# A nanobody against a Bacteroidales replication protein

A surface that mixes greasy and acidic side chains poses a chemical problem: a binder has to cover the nonpolar patches without stripping water from charged groups that it cannot partner. The site considered here, on a replication protein from Bacteroidales, presented that mixture across its helices and an adjoining loop.

Target sequence: MNTRLSKKETMVYGNIEVMADVIGGNKYFTFAELYDFDLDNTKDELKEILNSLTEKGYLKSFNDFDKTYRVLK

Starting nanobody: QVQLVESGGGSVQAGGSLRLSCAASGRTLSDYIVAWFRQAPGKERENVAVIGRRGVTTYYAESVKGRFTISRDNAKNTVYLQMNSLKPEDTAVYYCAALRGSPKSLTSEGDYDYWGQGTQVTVSS

The predicted pose of the binder on its target:
């Protein structure tokens, strides 16, 4: 499995780490919560990046109605 | 560039309430993460609350959690801080600050590029 992050994935994961450490505390977040802090991506672009981070083992996706993720690293 | 002006400060007795406003001009605030900070005499400026650009996500310092509420009205280009159950320890100059970019910590004053002049809040016992 390739775990190396692209430039965009690195920026998004950094925003996730900041958000999860300050706001979440338990490393869970929803797509809507993350999008609140992301200026650079469309919704579709952000979904693609989150799918890639999930495939690379940085996140777990719950595939629930609220589109919840857990930070794994 | 965005310009920020705080208002709504004043004097109130302990247990009272105040609502601060941070009105923006020059640019729409809807692209910005906004935070309130405060600085008491002789102390360093500290984060009070943070709100994401659409108001979905908020953060509060532990000392104000449950008493303060940050909100935004992007149609009015304004962010608010509702302060309830005020204590003498809340006495400070309150500043709003804005960031358009990737945050590094959200709660550090160094993350925020634009600042208002501040509004004084004084809570007497």
């Amino acid at each position: 499995m390739n775990t190396r992050l692209s430039k965009k994935e690195t920026m998004v994961y950094g925003n996730i780490e900041v958000m999860a450490d300050v706001i979440g505390g338990n490393k869970y977040f929803t797509f809507a919560e993350l999008y609140d802090f992301d200026l650079d991506n469309t919704k579709d672009e952000l979904k693609e990046i989150l799918n890639s981070l999930t495939e690379k083992g940085y996140l777990k996706s719950f595939n629930d109605f609220d589109k919840t993720y857990r930070v794994l690293k | 560039q965005v310009q920020l002006v705080e208002s709504g400060g004043g004097s109130v007795q302990a247990g009272g309430s105040l609502r601060l406003s941070c009105a923006a001009s020059g640019r729409t605030l809807s692209d910005y993460i906004v935070a309130w900070f405060r600085q008491a005499p002789g102390k360093e400026r500290e984060n009070v609350a943070v709100i994401g650009r659409r108001g979905v996500t908020t953060y509060y310092a532990e000392s104000v959690k449950g008493r303060f509420t940050i909100s935004r009205d992007n149609a009015k280009n304004t962010v608010y801080l509702q302060m309830n159950s005020l204590k003498p320890e809340d006495t400070a100059v309150y500043y709003c600050a804005a960031l358009r970019g990737s945050p590094k910590s959200l709660t550090s004053e160094g993350d925020y590029d634009y600042w208002g002049q501040g509004t004084q809040v004084t809570v007497s016992s």

Numbering ran sequentially along each chain and followed no antibody scheme. Nothing was measured in a laboratory, and every structure and outcome was computed. Each variant carried one binder substitution and was compared with the reference, the best design up to that point.

## The edge near target Asp36 and Leu39

For R54N in CDR2, the predicted change in binding was negligible. Arg54 had rested against target Tyr35 and Asp36. Asn54 gave up that packing but kept the backbone hydrogen bond to Asp36, while binder Arg53 picked up contacts with both residues, perhaps compensating.

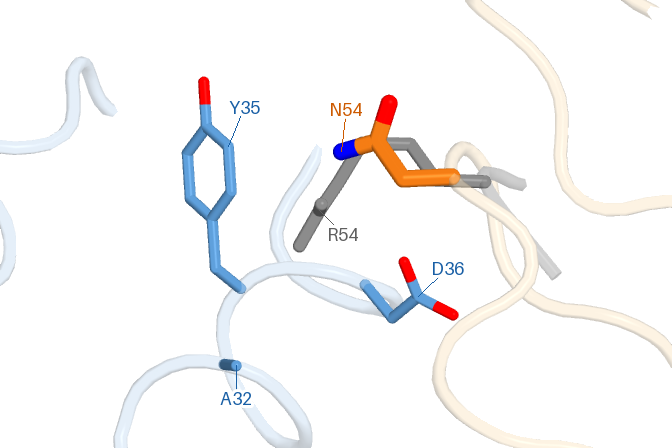
R54N near target Ala32, Tyr35 and Asp36, with the old side chain gray, the new one orange and target residues blue. Here and below, any dashes link polar atoms that lie close in one sampled model; the description keeps to bonds found in a majority of the models.

With D31E in CDR1, binding would probably have been unaffected. Either acid only grazed target Leu39, so the extra methylene had little to act on. The starting design remained the reference.

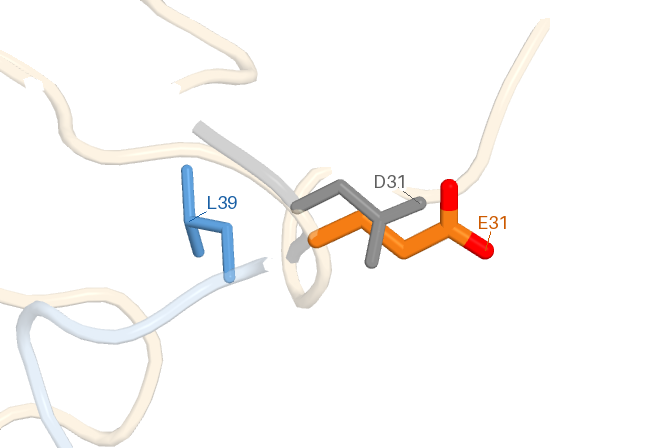
D31E beside target Leu39.

## CDR3 and the helix bearing target Val18

P103G was predicted to reduce affinity. Pro103 had lain against target Val18, and the glycine variant could not be placed reliably on the target. Losing both a nonpolar ring and its restraint on the loop was a plausible cause.

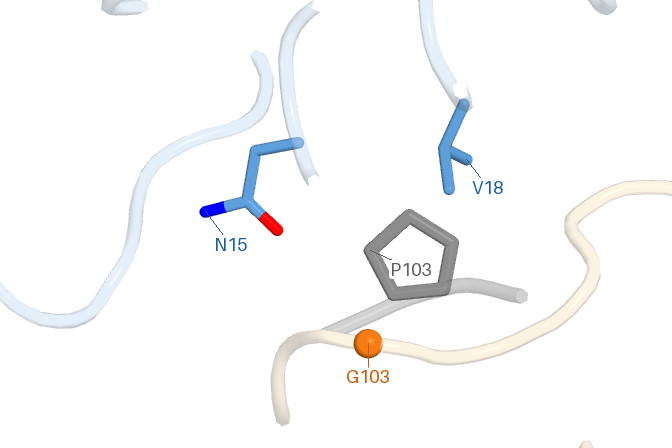
P103G near target Asn15 and Val18.

L106H shifted modelled binding sharply for the worse. Leu106 had covered target Val18, Val22 and Phe37, whereas the histidine variant had no dependable docked position. A polar imidazole probably suited this greasy patch poorly. Neither CDR3 substitution was kept.

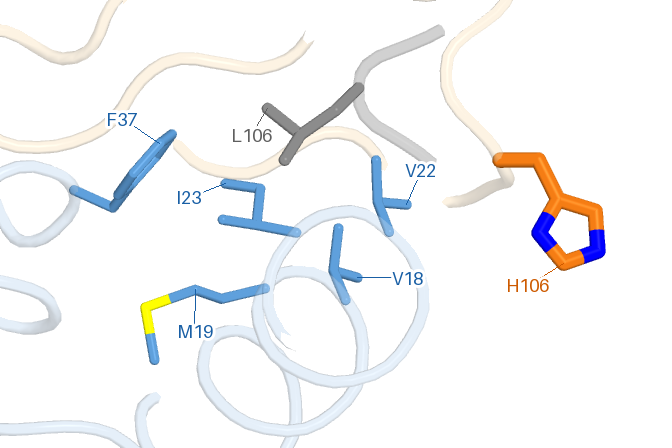
L106H, overlaid on the earlier design's pose, with target Val18, Met19, Val22, Ile23 and Phe37.

## Around target Asp36 and Phe37

R53Y in CDR2 seemed, in the prediction, to favor complex formation. Arg53 had touched target Leu39 and hydrogen-bonded to the Asp38 backbone. Tyr53 retained the main-chain bond to Asp36 and lay across Phe37, Asp38 and Leu39, while binder Arg54 took over the bond to Asp38. The ring apparently added packing at little polar cost, and this variant became the reference.

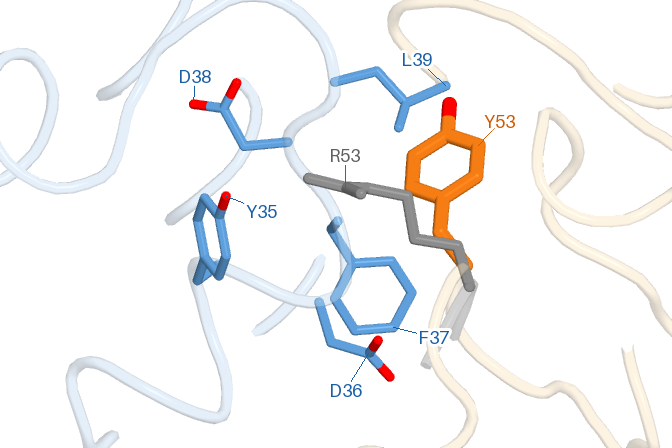
R53Y alongside target residues Tyr35 through Leu39.

For I33G in CDR1, the predicted change was a decrease in binding. Ile33 had leaned on target Phe37, but glycine made no lasting contact, probably leaving a gap. Binder Arg54 also lost a hydrogen bond to Tyr35, and binder Leu106 traded target Val22 for Ile23.

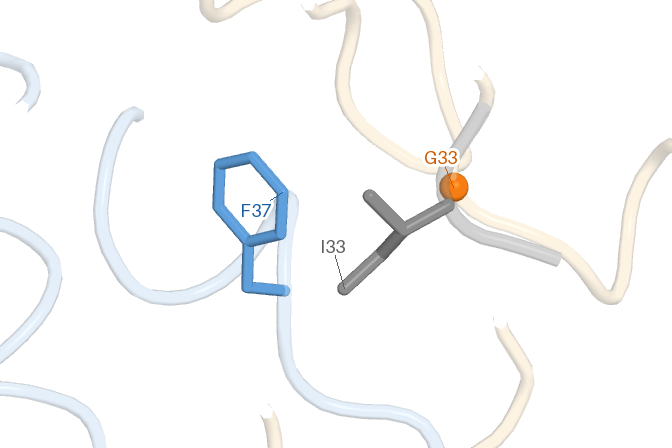
I33G next to target Phe37.

With Y53N, binding would probably have been compromised. Asn53 preserved the main-chain bond to target Asp36 and the Leu39 contact, but no longer covered Phe37 or Asp38, and binder Arg54 lost its bond to the Asp38 backbone. This supported the inference that a broad ring mattered here.

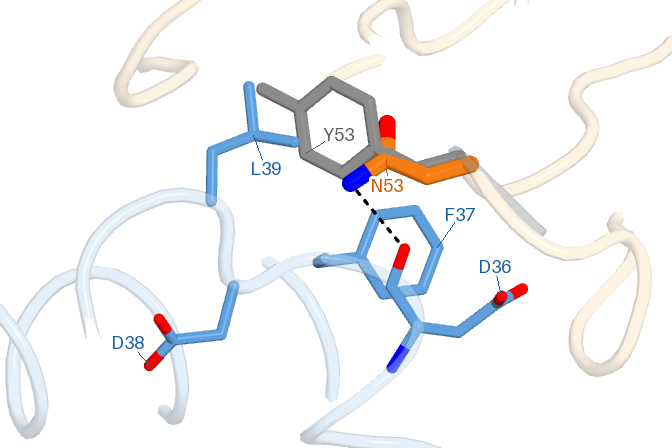
Y53N with target Asp36, Phe37, Asp38 and Leu39.

G52D in CDR2 was predicted to reduce affinity severely. Gly52 had only skimmed target Asp36 and Phe37, and the aspartate variant yielded no trustworthy complex. A carboxylate there probably crowded the interface and repelled Asp36.

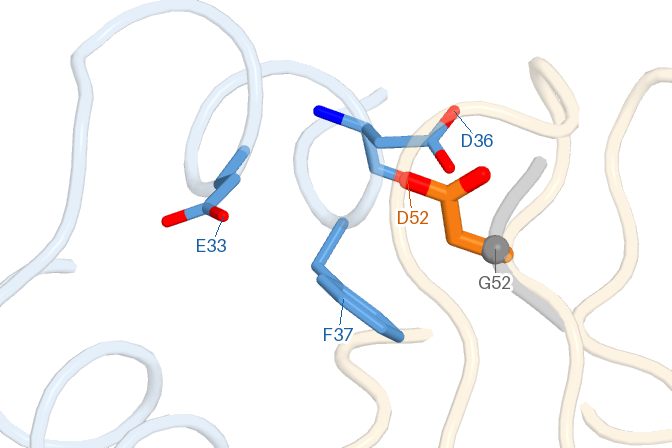
G52D, overlaid on the earlier design's pose, near target Glu33, Asp36 and Phe37.

G55F, also in CDR2, shifted computed binding very unfavorably. Both residues made a backbone hydrogen bond to target Asp36, and the loss of binder Arg54's bond to Tyr35 hardly explained so large an effect. The turn may have needed a conformation that glycine adopts most easily. The reference still carried R53Y alone.

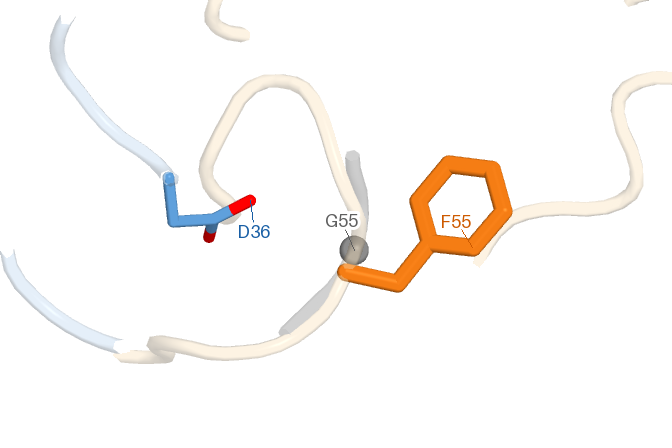
G55F beside target Asp36.

## The patch around target Met19 and Val22

L106Y in CDR3 appeared to promote formation of the modelled complex. Tyr106 kept leucine's contacts with target Val18, Val22 and Phe37, extended to Met19 and hydrogen-bonded to Asn15. Binder Pro103 lost its packing on Val18, and binder Thr57 a bond to the Glu33 backbone. Unlike histidine, tyrosine offered a broad, largely nonpolar ring with a polar tip, which probably fitted the patch better. It joined Tyr53 in the reference.

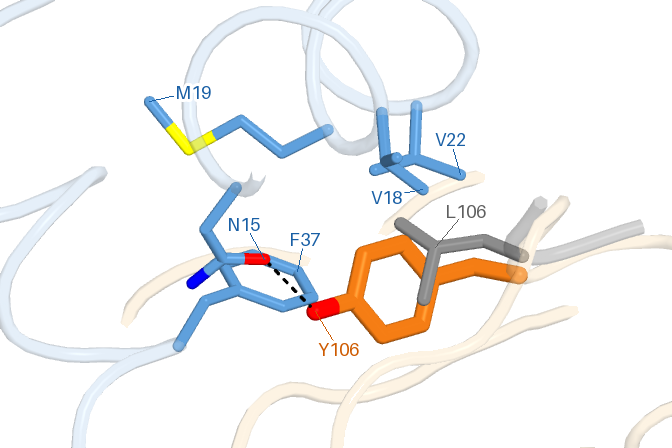
L106Y among target Asn15, Val18, Met19, Val22 and Phe37.

For K104R in CDR3, essentially no change in binding was predicted. Both positively charged side chains merely brushed target Val18, so Lys104 stayed.

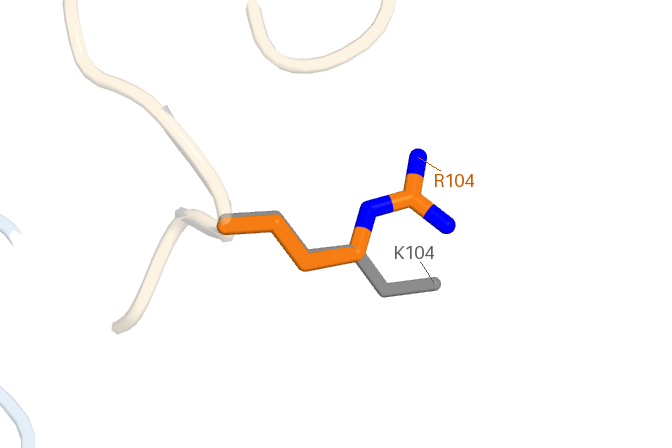
K104R, with no target residue near enough to be drawn.

With Y106I, binding would probably have weakened. Ile106 still met target Val18, Val22 and Phe37, but lost Met19 and the Asn15 bond. Small contact gains in CDR2 did not make up for this. Greasiness alone seemed to offer less than tyrosine's reach, and Tyr106 was retained.

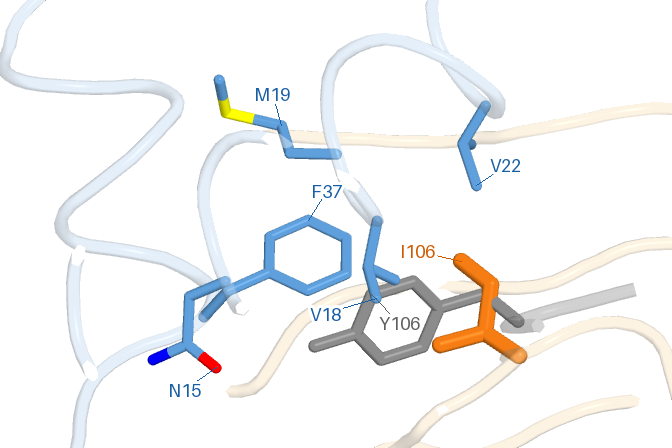
Y106I with target Asn15, Val18, Met19, Val22 and Phe37.

## Target Ile23 and the margins of the site

T57V in CDR2 was predicted to enhance affinity. Thr57 had sat against target Asp36 and Phe37. Val57 contacted Ile23, Glu33 and Phe37 and kept the backbone bond to Asp36. Exchanging a hydroxyl for a methyl preserved the shape and probably made burial easier. Binder Tyr106 lost its bond to target Asn15, suggesting that this bond was dispensable. Val57 entered the reference.

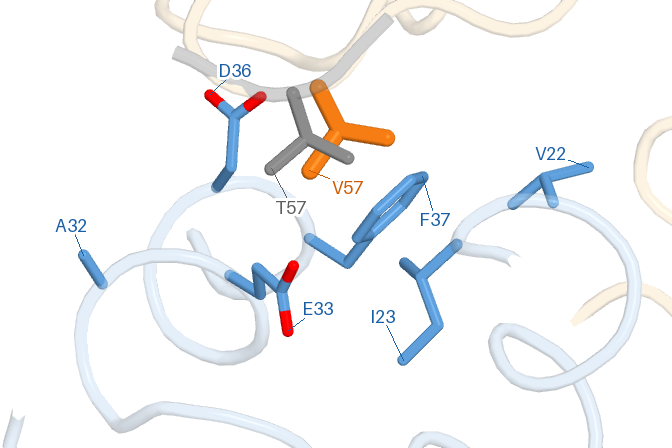
T57V near target Val22, Ile23, Glu33, Asp36 and Phe37.

S102W in CDR3 moved predicted binding in an unfavorable direction. Ser102 had scarcely reached target Met11 and Asn15. Trp102 pressed against Asn15, Phe37 and Asp38, but binder Tyr106 lost Met19. The bulky indole may have disturbed better packing than it supplied.

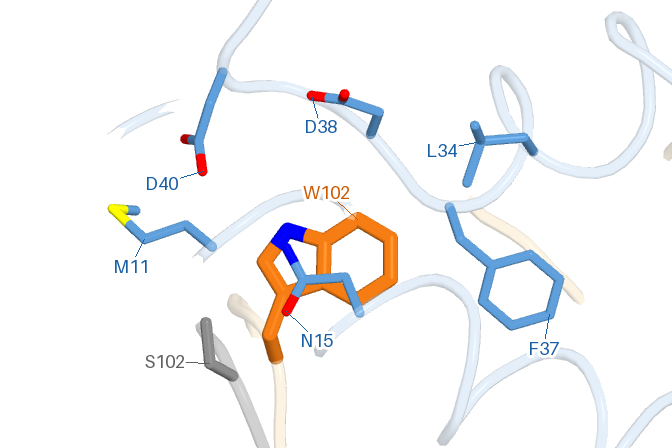
S102W near target Met11, Asn15, Phe37 and Asp38.

R100Y in CDR3 seemed to disfavor the computed complex strongly. Arg100 had lightly touched target Leu39 and Asp40, and tyrosine held no persistent contact. Such slight contacts did not explain the drop, although arginine may have complemented the acidic loop or supported CDR3. Ser102 and Arg100 both stayed.

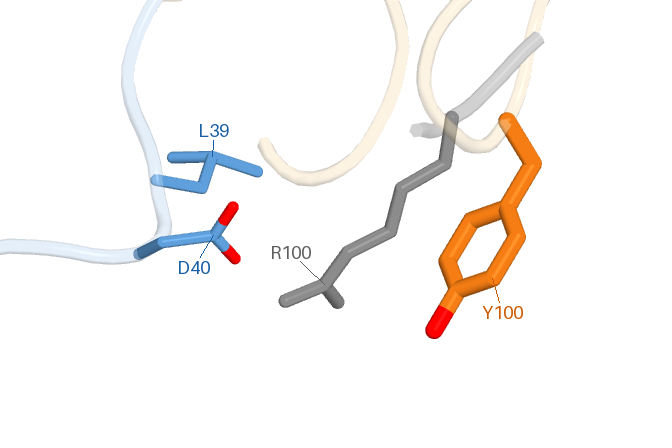
R100Y near target Leu39 and Asp40.

For D31E, now tried in the reference carrying three substitutions, the predicted change was again negligible. Both acids remained at the fringe of target Leu39.

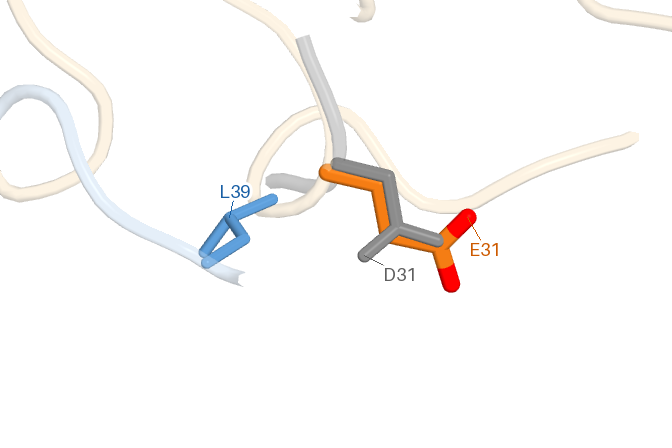
D31E with target Leu39.

With T28S in CDR1, binding would probably have stayed much the same. Neither residue made sustained contact with the target, so removing a methyl mattered little. The reference was unchanged.

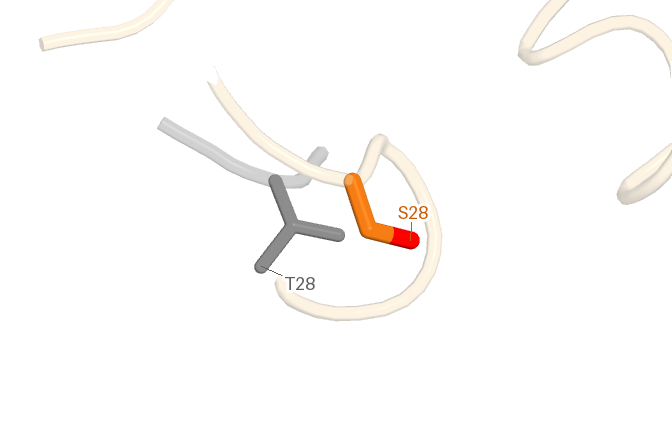
T28S, with no target residue close enough to be shown.

## The interface as a whole

The best design combined R53Y, T57V and L106Y. It was predicted to bind far better than the starting nanobody, and its interface was modelled with confidence.

Final sequence: QVQLVESGGGSVQAGGSLRLSCAASGRTLSDYIVAWFRQAPGKERENVAVIGYRGVVTYYAESVKGRFTISRDNAKNTVYLQMNSLKPEDTAVYYCAALRGSPKSYTSEGDYDYWGQGTQVTVSS

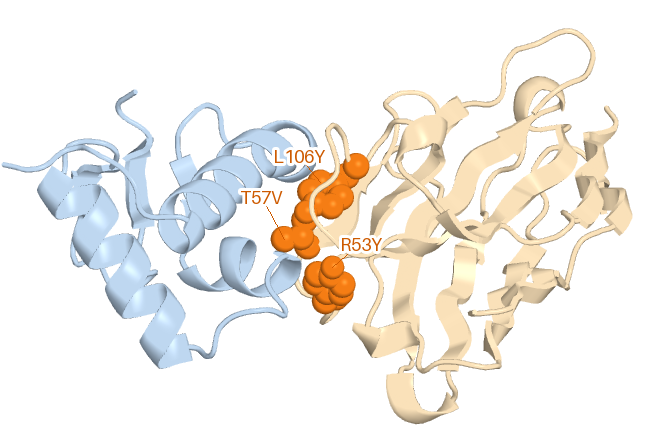
The final complex, with the target pale blue, the binder pale orange and the side chains changed by R53Y, T57V and L106Y as orange spheres.

The predictions favored a binder that surrounded target Phe37 with nonpolar surface: isoleucine at binder position 33, valine at 57, and tyrosines at 53 and 106. Tyr53 extended this cover to target Leu39, Val57 to Ile23, and Tyr106 to Val18, Met19 and Val22, with binder Tyr59 also meeting Val22. Target Asp36 was held by hydrogen bonds from the backbone of binder residues 53 to 57, and the preference for glycine at 52 and 55 probably reflected the room and shape that this loop required.

The predictions also favored keeping binder Arg100 and a small residue at 102, and Pro103 was preferred to glycine. Positions 28, 31, 54 and 104 tolerated the substitutions tried, without gain. The changes to avoid were an acid at 52, bulky rings at 55 or 102, tyrosine at 100, histidine at 106, and smaller side chains at 33, 53 or 106 that left the target's nonpolar surface less well covered.